The target is a Uma2 family endonuclease from Verrucomicrobiota, or possibly one domain of it, with a restriction endonuclease fold.

Target sequence: MSEAYEEVIQGEMVSRRPPPLAHETLVNRLHALVATALGPNAALQLLPPRASLQLADDCVLRPDLTVVRTAPELAGSARLYLVAEVLLPGDHHLDTFVKKQLWSDLRLPRLWMVDPRYLNVEVYGLGEYGFTLEDILAHHHPLTDPELPGLGCSMDELFARL

The starting design was a 90-residue minibinder: SSEKITPEEERKMEELLAKALELMQRGIPLTKEEFLELYEMAKEAGLGEEAKEIFEELLEEAEEEGEFSAGETFKAILYIVSNRWERAKQ

Modelled complex:
């Protein structure tokens, strides 16, 4: 298992339990897939897993996967393009609800909620009034993204041998 | 359950998914009655064996958390139905 980590939400520290091996395996797979799909694309940058993001004076988040835009005129949360969160056992519905609303309020363009319990990925895009659930990927459905044209791993492949 | 899905079972699985989605779209927790009705609908769709352990786990979680998550229940139902569909293809 990995180490526990902390996030700051509305000025309050939230402790995150140590991620189990299956969780870290999925995070590493997602990073490898996104890195490969990015290739030499200089417009986007994949950050390390759980990179600390200072998003406001009272908000520090550490998502499992973060892709940012490299354009020099962008700053803070405006740089964010994609976040993926791999759900941890025991914190599914309340944590998921709060974090989705937070990412939506920050105007994150793309969110993947990766669920190892039910072997799916929820794909959210940002609309005028917040996140729109665009798809729930399962089984043979491929993981795709408009800015990552080389991506195409199926859910069967993503969740294999956990 | 059998590998083949009857037309009646298929229709009931579609009704189950539609109901679970409708309840999720309200944006509020399920009542216990609504949760148990979804479980009954799963059994009527021929998914009783597949659904039993999952619904028992969701019930235990709801008792610990003090509410029945409509979103988690929808995801569980989608997982159960999707697995059944995949078995029918083999």
């Amino acid at each position: 298992m990995s180490e526990a980590y902390e996030e700051v939400i509305q000025g309050e520290m939230v402790s995150r339990r140590p991620p189990p091996l299956a969780h870290e395996t999925l995070v590493n797979r997602l990073h490898a897939l996104v890195a490969t799909a990015l290739g030499p694309n200089a417009a986007l940058q994949l950050l390390p897993p759980r990179a600390s993001l200072q998003l406001a004076d009272d908000c520090v988040l550490r998502p499992d996967l973060t892709v940012v835009r490299t354009a020099p005129e962008l700053a803070g949360s405006a740089r964010l393009y994609l976040v993926a969160e791999v759900l941890l056992p025991g914190d599914h519905h309340l944590d998921t609800f709060v974090k989705k609303q937070l990412w939506s309020d920050l105007r994150l363009p793309r969110l993947w909620m990766v669920d190892p319990r039910y072997l799916n990925v929820e794909v959210y895009g940002l609309g005028e009034y917040g996140f729109t659930l665009e798809d729930i990927l399962a089984h043979h459905h491929p993981l795709t993204d408009p800015e990552l044209p080389g991506l195409g791993c199926s859910m069967d492949e993503l969740f294999a041998r956990l | 359950s059998s590998e083949k899905i009857t037309p009646e079972e298929e229709r009931k699985m579609e009704e189950l998914l539609a109901k679970a989605l409708e309840l999720m779209q309200r944006g509020i927790p399920l009542t216990k009655e609504e949760f148990l009705e979804l479980y009954e609908m799963a059994k009527e769709a021929g998914l009783g064996e597949e659904a039993k352990e999952i619904f028992e786990e969701l019930l235990e979680e709801a008792e610990e958390e003090g509410e029945f998550s409509a979103g988690e229940t929808f995801k569980a139902i989608l997982y159960i139905v999707s697995n059944r569909w995949e078995r029918a293809k083999q």

The site ran from target H93, past the charged D115, R117 and E122 and the exposed Y118 and L119, to I136 and H139. The binder laid its fourth helix along this surface, while E57 and E61 on its third helix formed salt bridges with target R117. All structures here were predicted, and every binding outcome was computed from those models rather than measured.

## Design 1: I54D

The I54D variant was predicted to bind the target better than the starting design, and it became the working design. Position 54, on the third helix, only grazed target Y118 with either side chain, so its own contacts did not explain the gain. Elsewhere, binder E67 settled against target L94 and binder E72 formed a salt bridge with R117, suggesting an indirect effect.

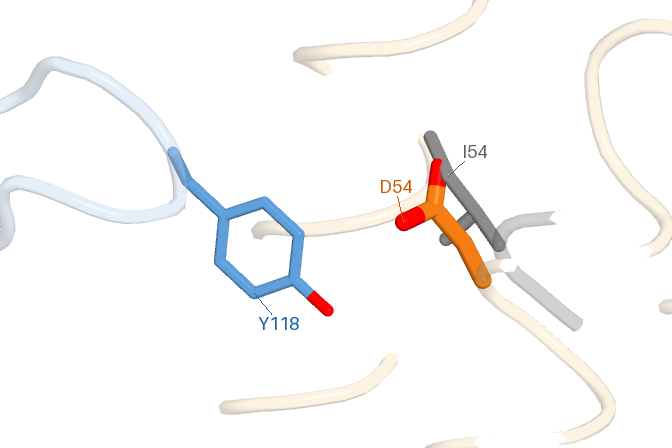
I54D beside target Y118, with the old side chain gray, the new one orange and the target's residues blue. In every panel, a dashed line is a polar contact in that particular model; the discussion ignores those that don't recur across predictions.

## Design 2: Y79R

Y79R cost a great deal of predicted affinity and was dropped. The tyrosine, midway along the fourth helix, had packed against target Y118 and L119; with arginine, the complex could not be modelled reliably. A flexible, charged side chain was probably a poor substitute for a ring on this hydrophobic patch.

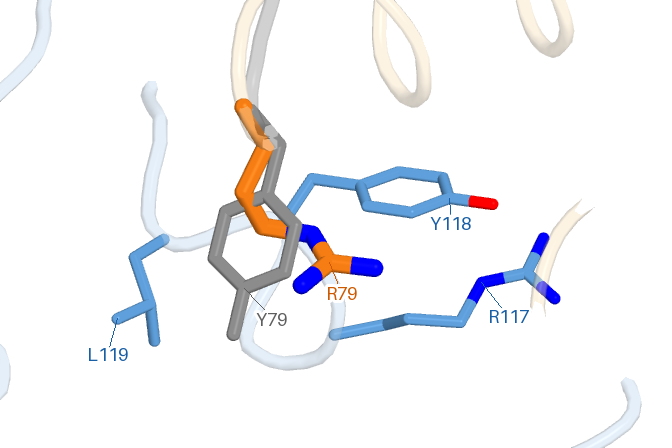
Y79R, overlaid on the earlier design's pose, with target R117, Y118 and L119.

## Design 3: K75R

With K75R, modelled engagement of the target intensified greatly, and this became the working design. The lysine, on the fourth helix, already formed salt bridges with target D115 and E122 and lay against Y118. Arginine kept these, packed against D115 and N120 as well, and added a backbone hydrogen bond with N120. Its broad, flat guanidinium group plausibly bridged the acidic residues more effectively than an amine could.

Nearby, binder L78 gained packing on N120, and N83 a hydrogen bond to H139. Binder E72 no longer sat close to the like-charged D115, while E65 lost a hydrogen bond to the H93 backbone and E67 left L94.

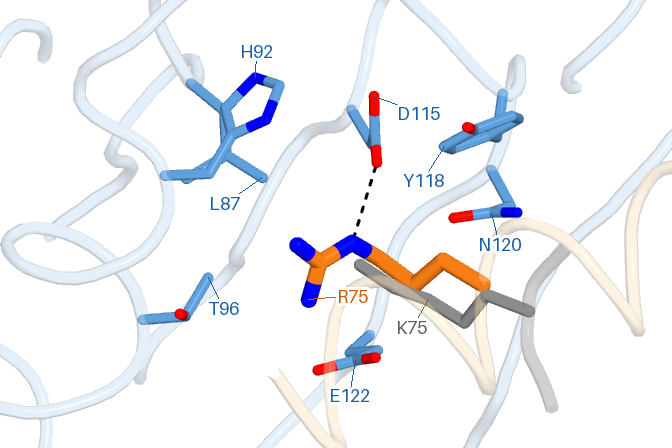
K75R among target residues including D115, Y118, N120 and E122.

## Design 4: N83L

The predicted interaction suffered with N83L, which was not kept. The asparagine, further along the fourth helix, had hydrogen-bonded to target H139. Leucine is similar in size but cannot make that bond, and it hardly reached the histidine, so it apparently offered no packing in compensation.

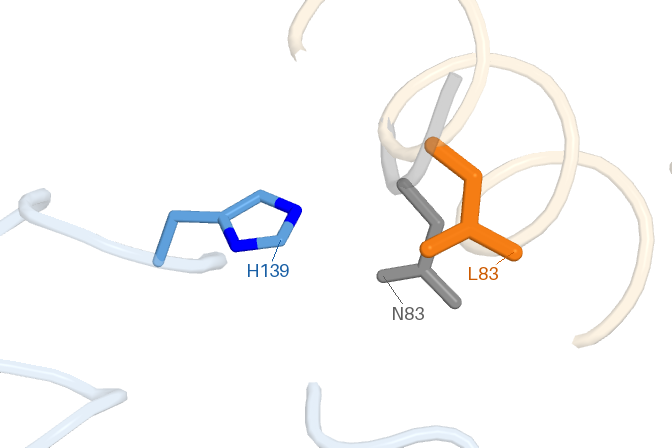
N83L next to target H139.

## Design 5: E86T

The E86T variant was a worse binder than the working design in the prediction and was set aside. Glutamate, a turn beyond N83, had rested against target H139, which the shorter threonine only brushed. Binder R75 gained packing on L87, but the loss of reach at 86 seems to have mattered more.

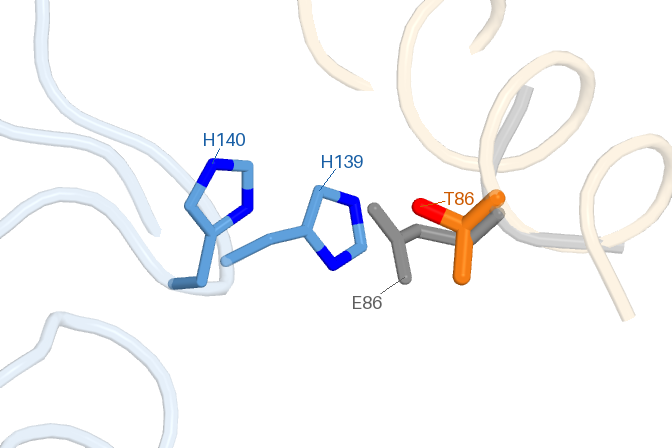
E86T with target H139 and H140.

## Design 6: S69H+R75I

Predicted affinity fell sharply with S69H+R75I, and neither swap was retained. Binder S69, in the loop before the fourth helix, had only skimmed target H93 and T96, whereas R75 had been tied into D115, E122 and N120. The variant had no dependable placement. Isoleucine cannot pair with carboxylates, making it the likelier culprit, though the swaps were not separated.

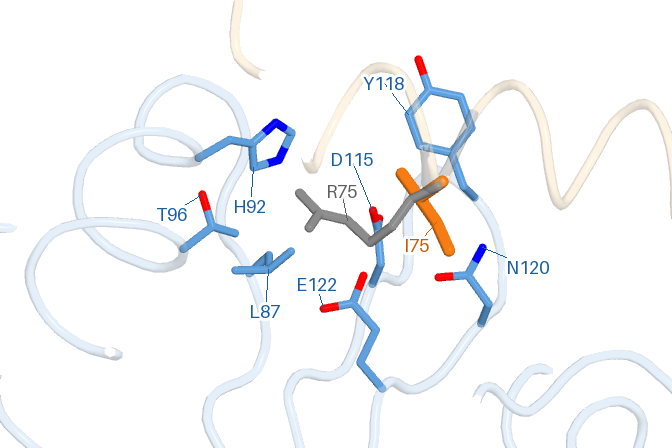
R75I, overlaid on the earlier design's pose, near target D115, Y118, N120 and E122.

## Design 7: Y79M

Modelled engagement waned severely with Y79M, so the tyrosine stayed. No trustworthy arrangement of the complex emerged. Since methionine is hydrophobic, the result suggested that a greasy side chain alone was not enough for target Y118 and L119, and that the ring's flat, rigid shape mattered.

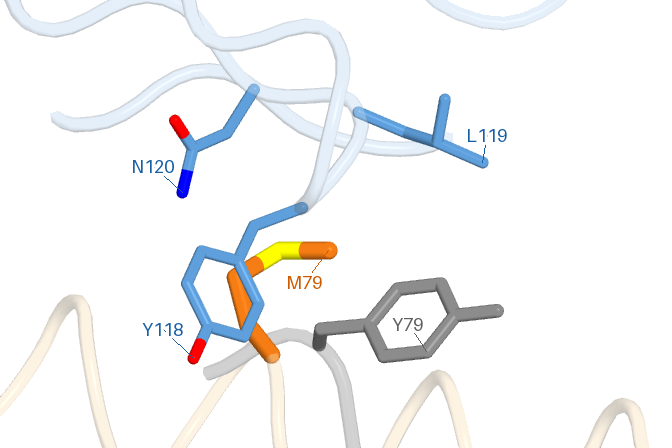
Y79M with target Y118, L119 and N120.

## Design 8: R75H+E86Q

The computed interaction suffered heavily with R75H+E86Q, and the pair was discarded. The model could not place this binder with confidence. Histidine is shorter than arginine and mostly neutral, so it probably could not sustain the salt bridges to target D115 and E122. Glutamine preserved the length of E86, which had packed on H139, but its own effect remained unknown.

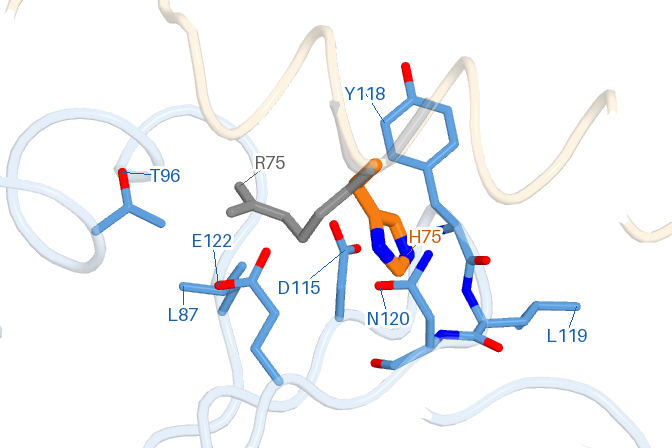
R75H, overlaid on the earlier design's pose, near target D115, Y118, N120 and E122.

## Design 9: R75N

The R75N variant was predicted to be a far worse binder, and arginine was retained. Asparagine still hydrogen-bonded to target D115 and packed on Y118, but the salt bridges were gone, along with the contacts to E122 and N120. Binder S82 also lost a hydrogen bond to H139. With this swap made alone, the inference was firmer: polarity could not replace length and positive charge.

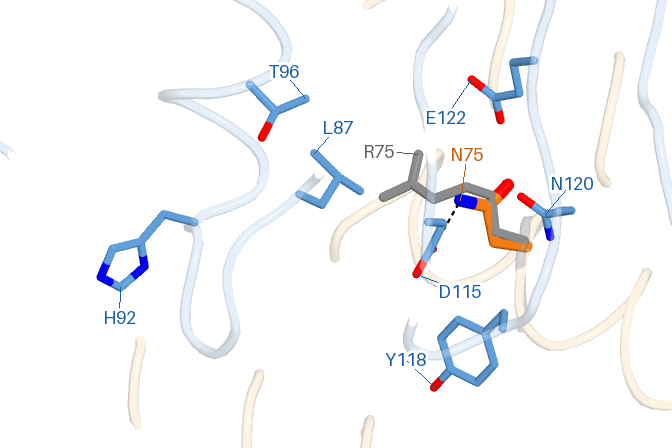
R75N among target residues including D115, Y118, N120 and E122.

## Design 10: E65Y+R75A

Much of the predicted affinity was lost with E65Y+R75A, which gave no convincing bound model and went no further. Binder E65, on the third helix, had made only glancing contact with target G90 and H93. Alanine at 75 would leave D115 and E122 without their positive partner, a sufficient explanation, although the tyrosine may have contributed.

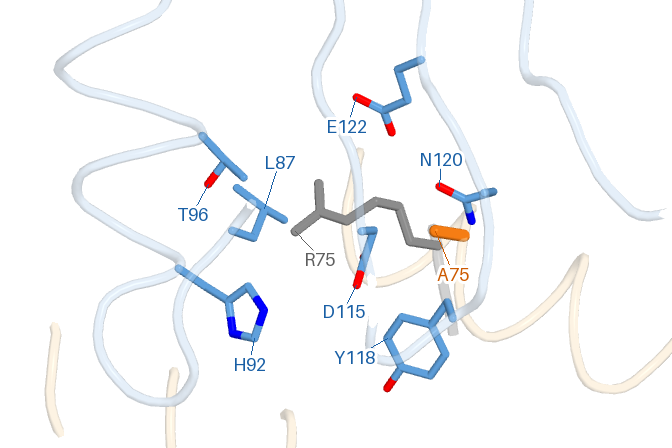
R75A with target D115, Y118, N120 and E122 among the surrounding residues.

## Design 11: E72W

With E72W, modelled engagement persisted about unchanged, and the working design stood. The glutamate, early in the fourth helix, had packed on and hydrogen-bonded to target H92 and formed a salt bridge with R117. Tryptophan instead spread across L87, L88, P89, D115, R117 and Y118, while binder R75 traded packing on N120 for L87. The added surface perhaps just offset the lost polar bonds.

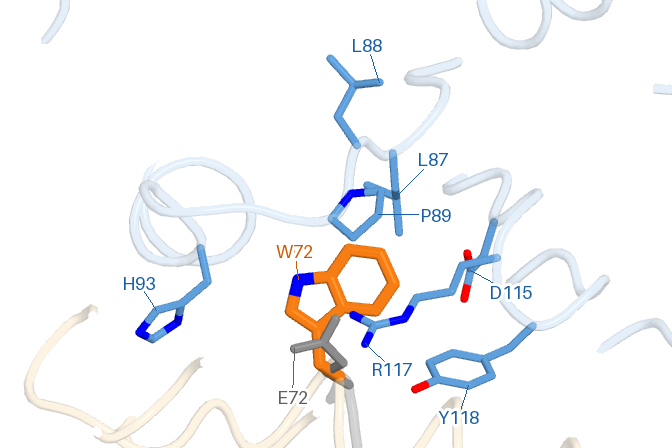
E72W with target L87, L88, P89, D115, R117 and Y118.

## Design 12: E72R

The predicted interaction was essentially unaffected by E72R, and the swap was not adopted. Reversing the charge put a positive group near target R117, but the arginine found D91, making a salt bridge and a hydrogen bond to its backbone. Binder R75 again picked up L87. This part of the site seemed to offer a partner for either charge.

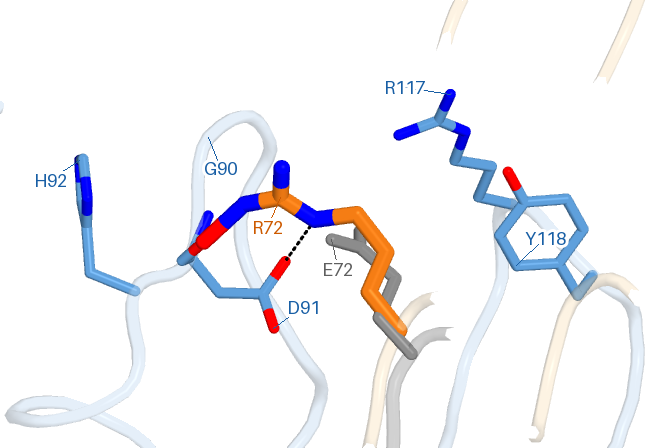
E72R near target D91, H92 and R117.

## Design 13: A76I

The A76I variant was a far worse binder by prediction and was rejected. The alanine, next to R75 on the fourth helix, had packed directly against target Y118. With isoleucine, the binder's position became uncertain. Most likely the bulkier, branched side chain had no room and held the helix away from the target.

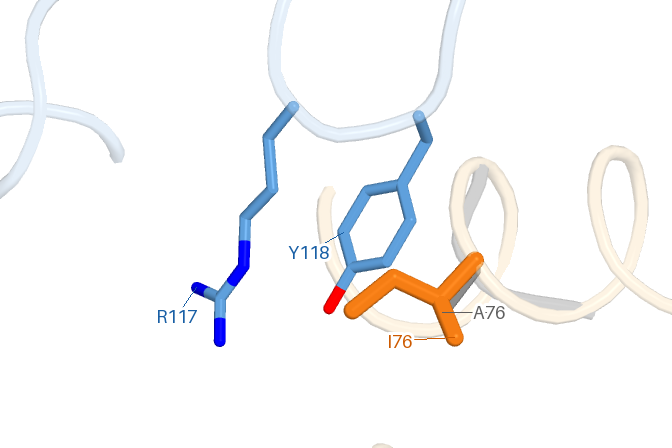
A76I, overlaid on the earlier design's pose, beside target R117 and Y118.

## Design 14: Y79S

Y79S brought a large loss of predicted affinity and was not carried forward. Serine kept a hydroxyl but removed the ring that had covered target Y118 and L119, and no reliable complex was obtained. Charged, flexible hydrophobic and small polar replacements had all fared alike, pointing to a need for the aromatic ring.

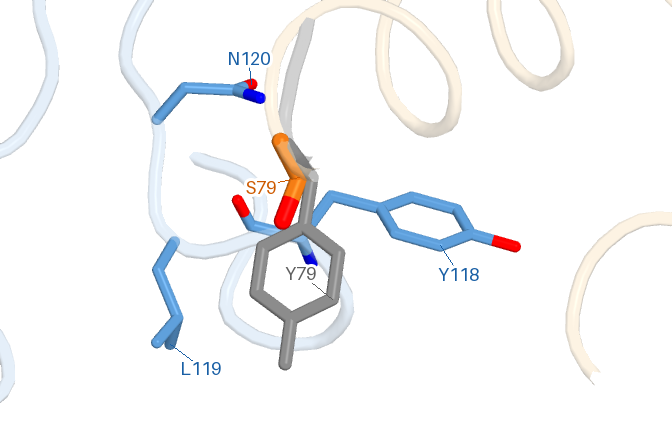
Y79S, overlaid on the earlier design's pose, with target Y118, L119 and N120.

## Design 15: E72N

Computed engagement held roughly steady with E72N, so the working design did not change. Asparagine gave up the bonds to target H92 and R117 and only lightly touched R117 and Y118, while binder E86 gained a hydrogen bond to H140. That so little contact did as well as glutamate, tryptophan or arginine suggested that position 72 contributed little overall.

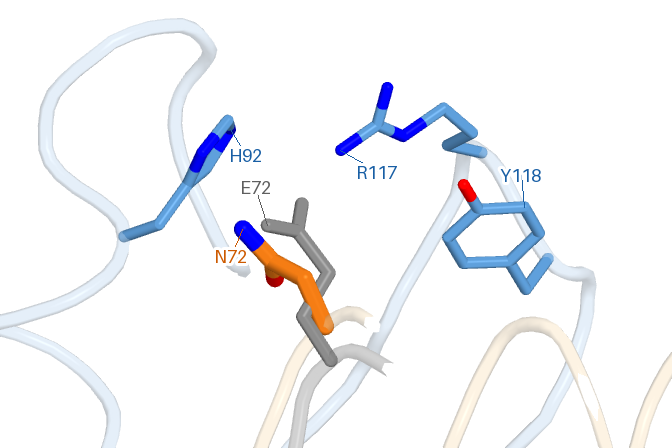
E72N with target H92, R117 and Y118.

## Design 16: L78F+K89R

The predicted interaction benefited from L78F+K89R, and both swaps entered the working design. Phenylalanine kept the leucine's packing on target N120 and I136 and extended it to A138. At the far end of the same helix, arginine lay against H140, which lysine had scarcely reached.

Binder F74 also gained packing on L133, R75 on L87, and E86 a hydrogen bond to H140, while R75's packing on N120 and S82's hydrogen bond to H139 were lost. Both larger side chains plausibly improved the fit, but neither could be credited alone.

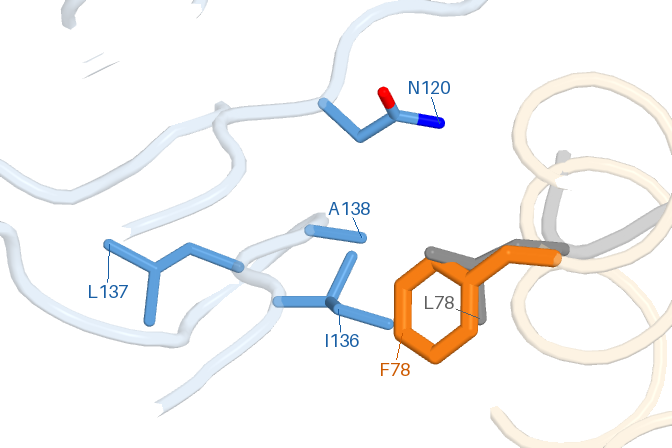
L78F with target N120, I136, L137 and A138.

## Design 17: F78Y

The F78Y variant was predicted to bind about as well as the working design, so phenylalanine remained. Tyrosine still packed on target I136 and A138 and hydrogen-bonded to the I136 backbone, but no longer packed on N120. Binder E86 also ceased to lie near the like-charged D156. These changes apparently balanced, leaving either ring suitable.

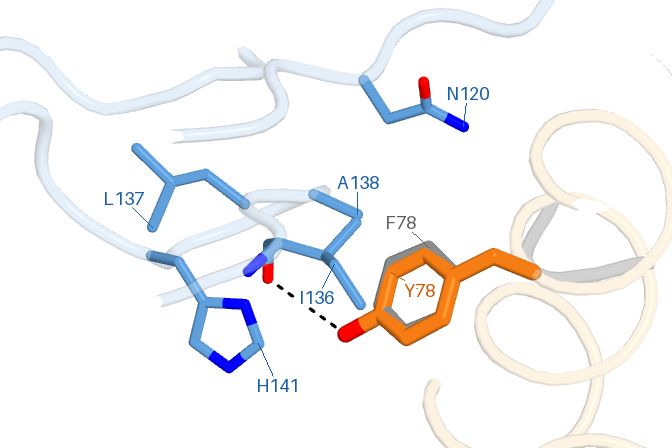
F78Y with target N120, I136, A138 and H141.

## What the target wants

The best overall was design 16, carrying I54D+K75R+L78F+K89R. It had a confidently modelled interface and was predicted to bind far better than the start.

Final sequence: SSEKITPEEERKMEELLAKALELMQRGIPLTKEEFLELYEMAKEAGLGEEAKEDFEELLEEAEEEGEFSAGETFRAIFYIVSNRWERARQ

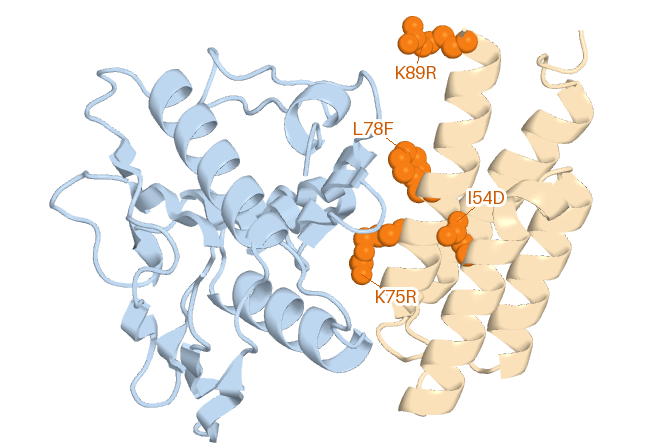
The final complex, with the target pale blue, the binder pale orange and the side chains that differ from the start as orange spheres.

The predictions favored a fourth helix centred on binder positions 75, 76 and 79. They preferred arginine at 75, long and positive enough to bridge target D115 and E122; a small alanine at 76 against Y118; and tyrosine at 79 over Y118 and L119. Shortening and neutralizing 75, enlarging 76 or removing the ring at 79 were the changes to avoid.

Further along, the models favored a hydrogen-bonding residue at 83 and a long side chain at 86, both facing target H139. They accepted either phenylalanine or tyrosine at 78 against I136 and A138, and arginine at 89 against H140, though the gain from these positions was only seen jointly. Aspartate was preferred to isoleucine at 54 for reasons that stayed unclear, and position 72 tolerated very different side chains. Binder E57 and E61, paired with target R117, and F74, packed on L133 and I136, completed the predicted interface but were never varied.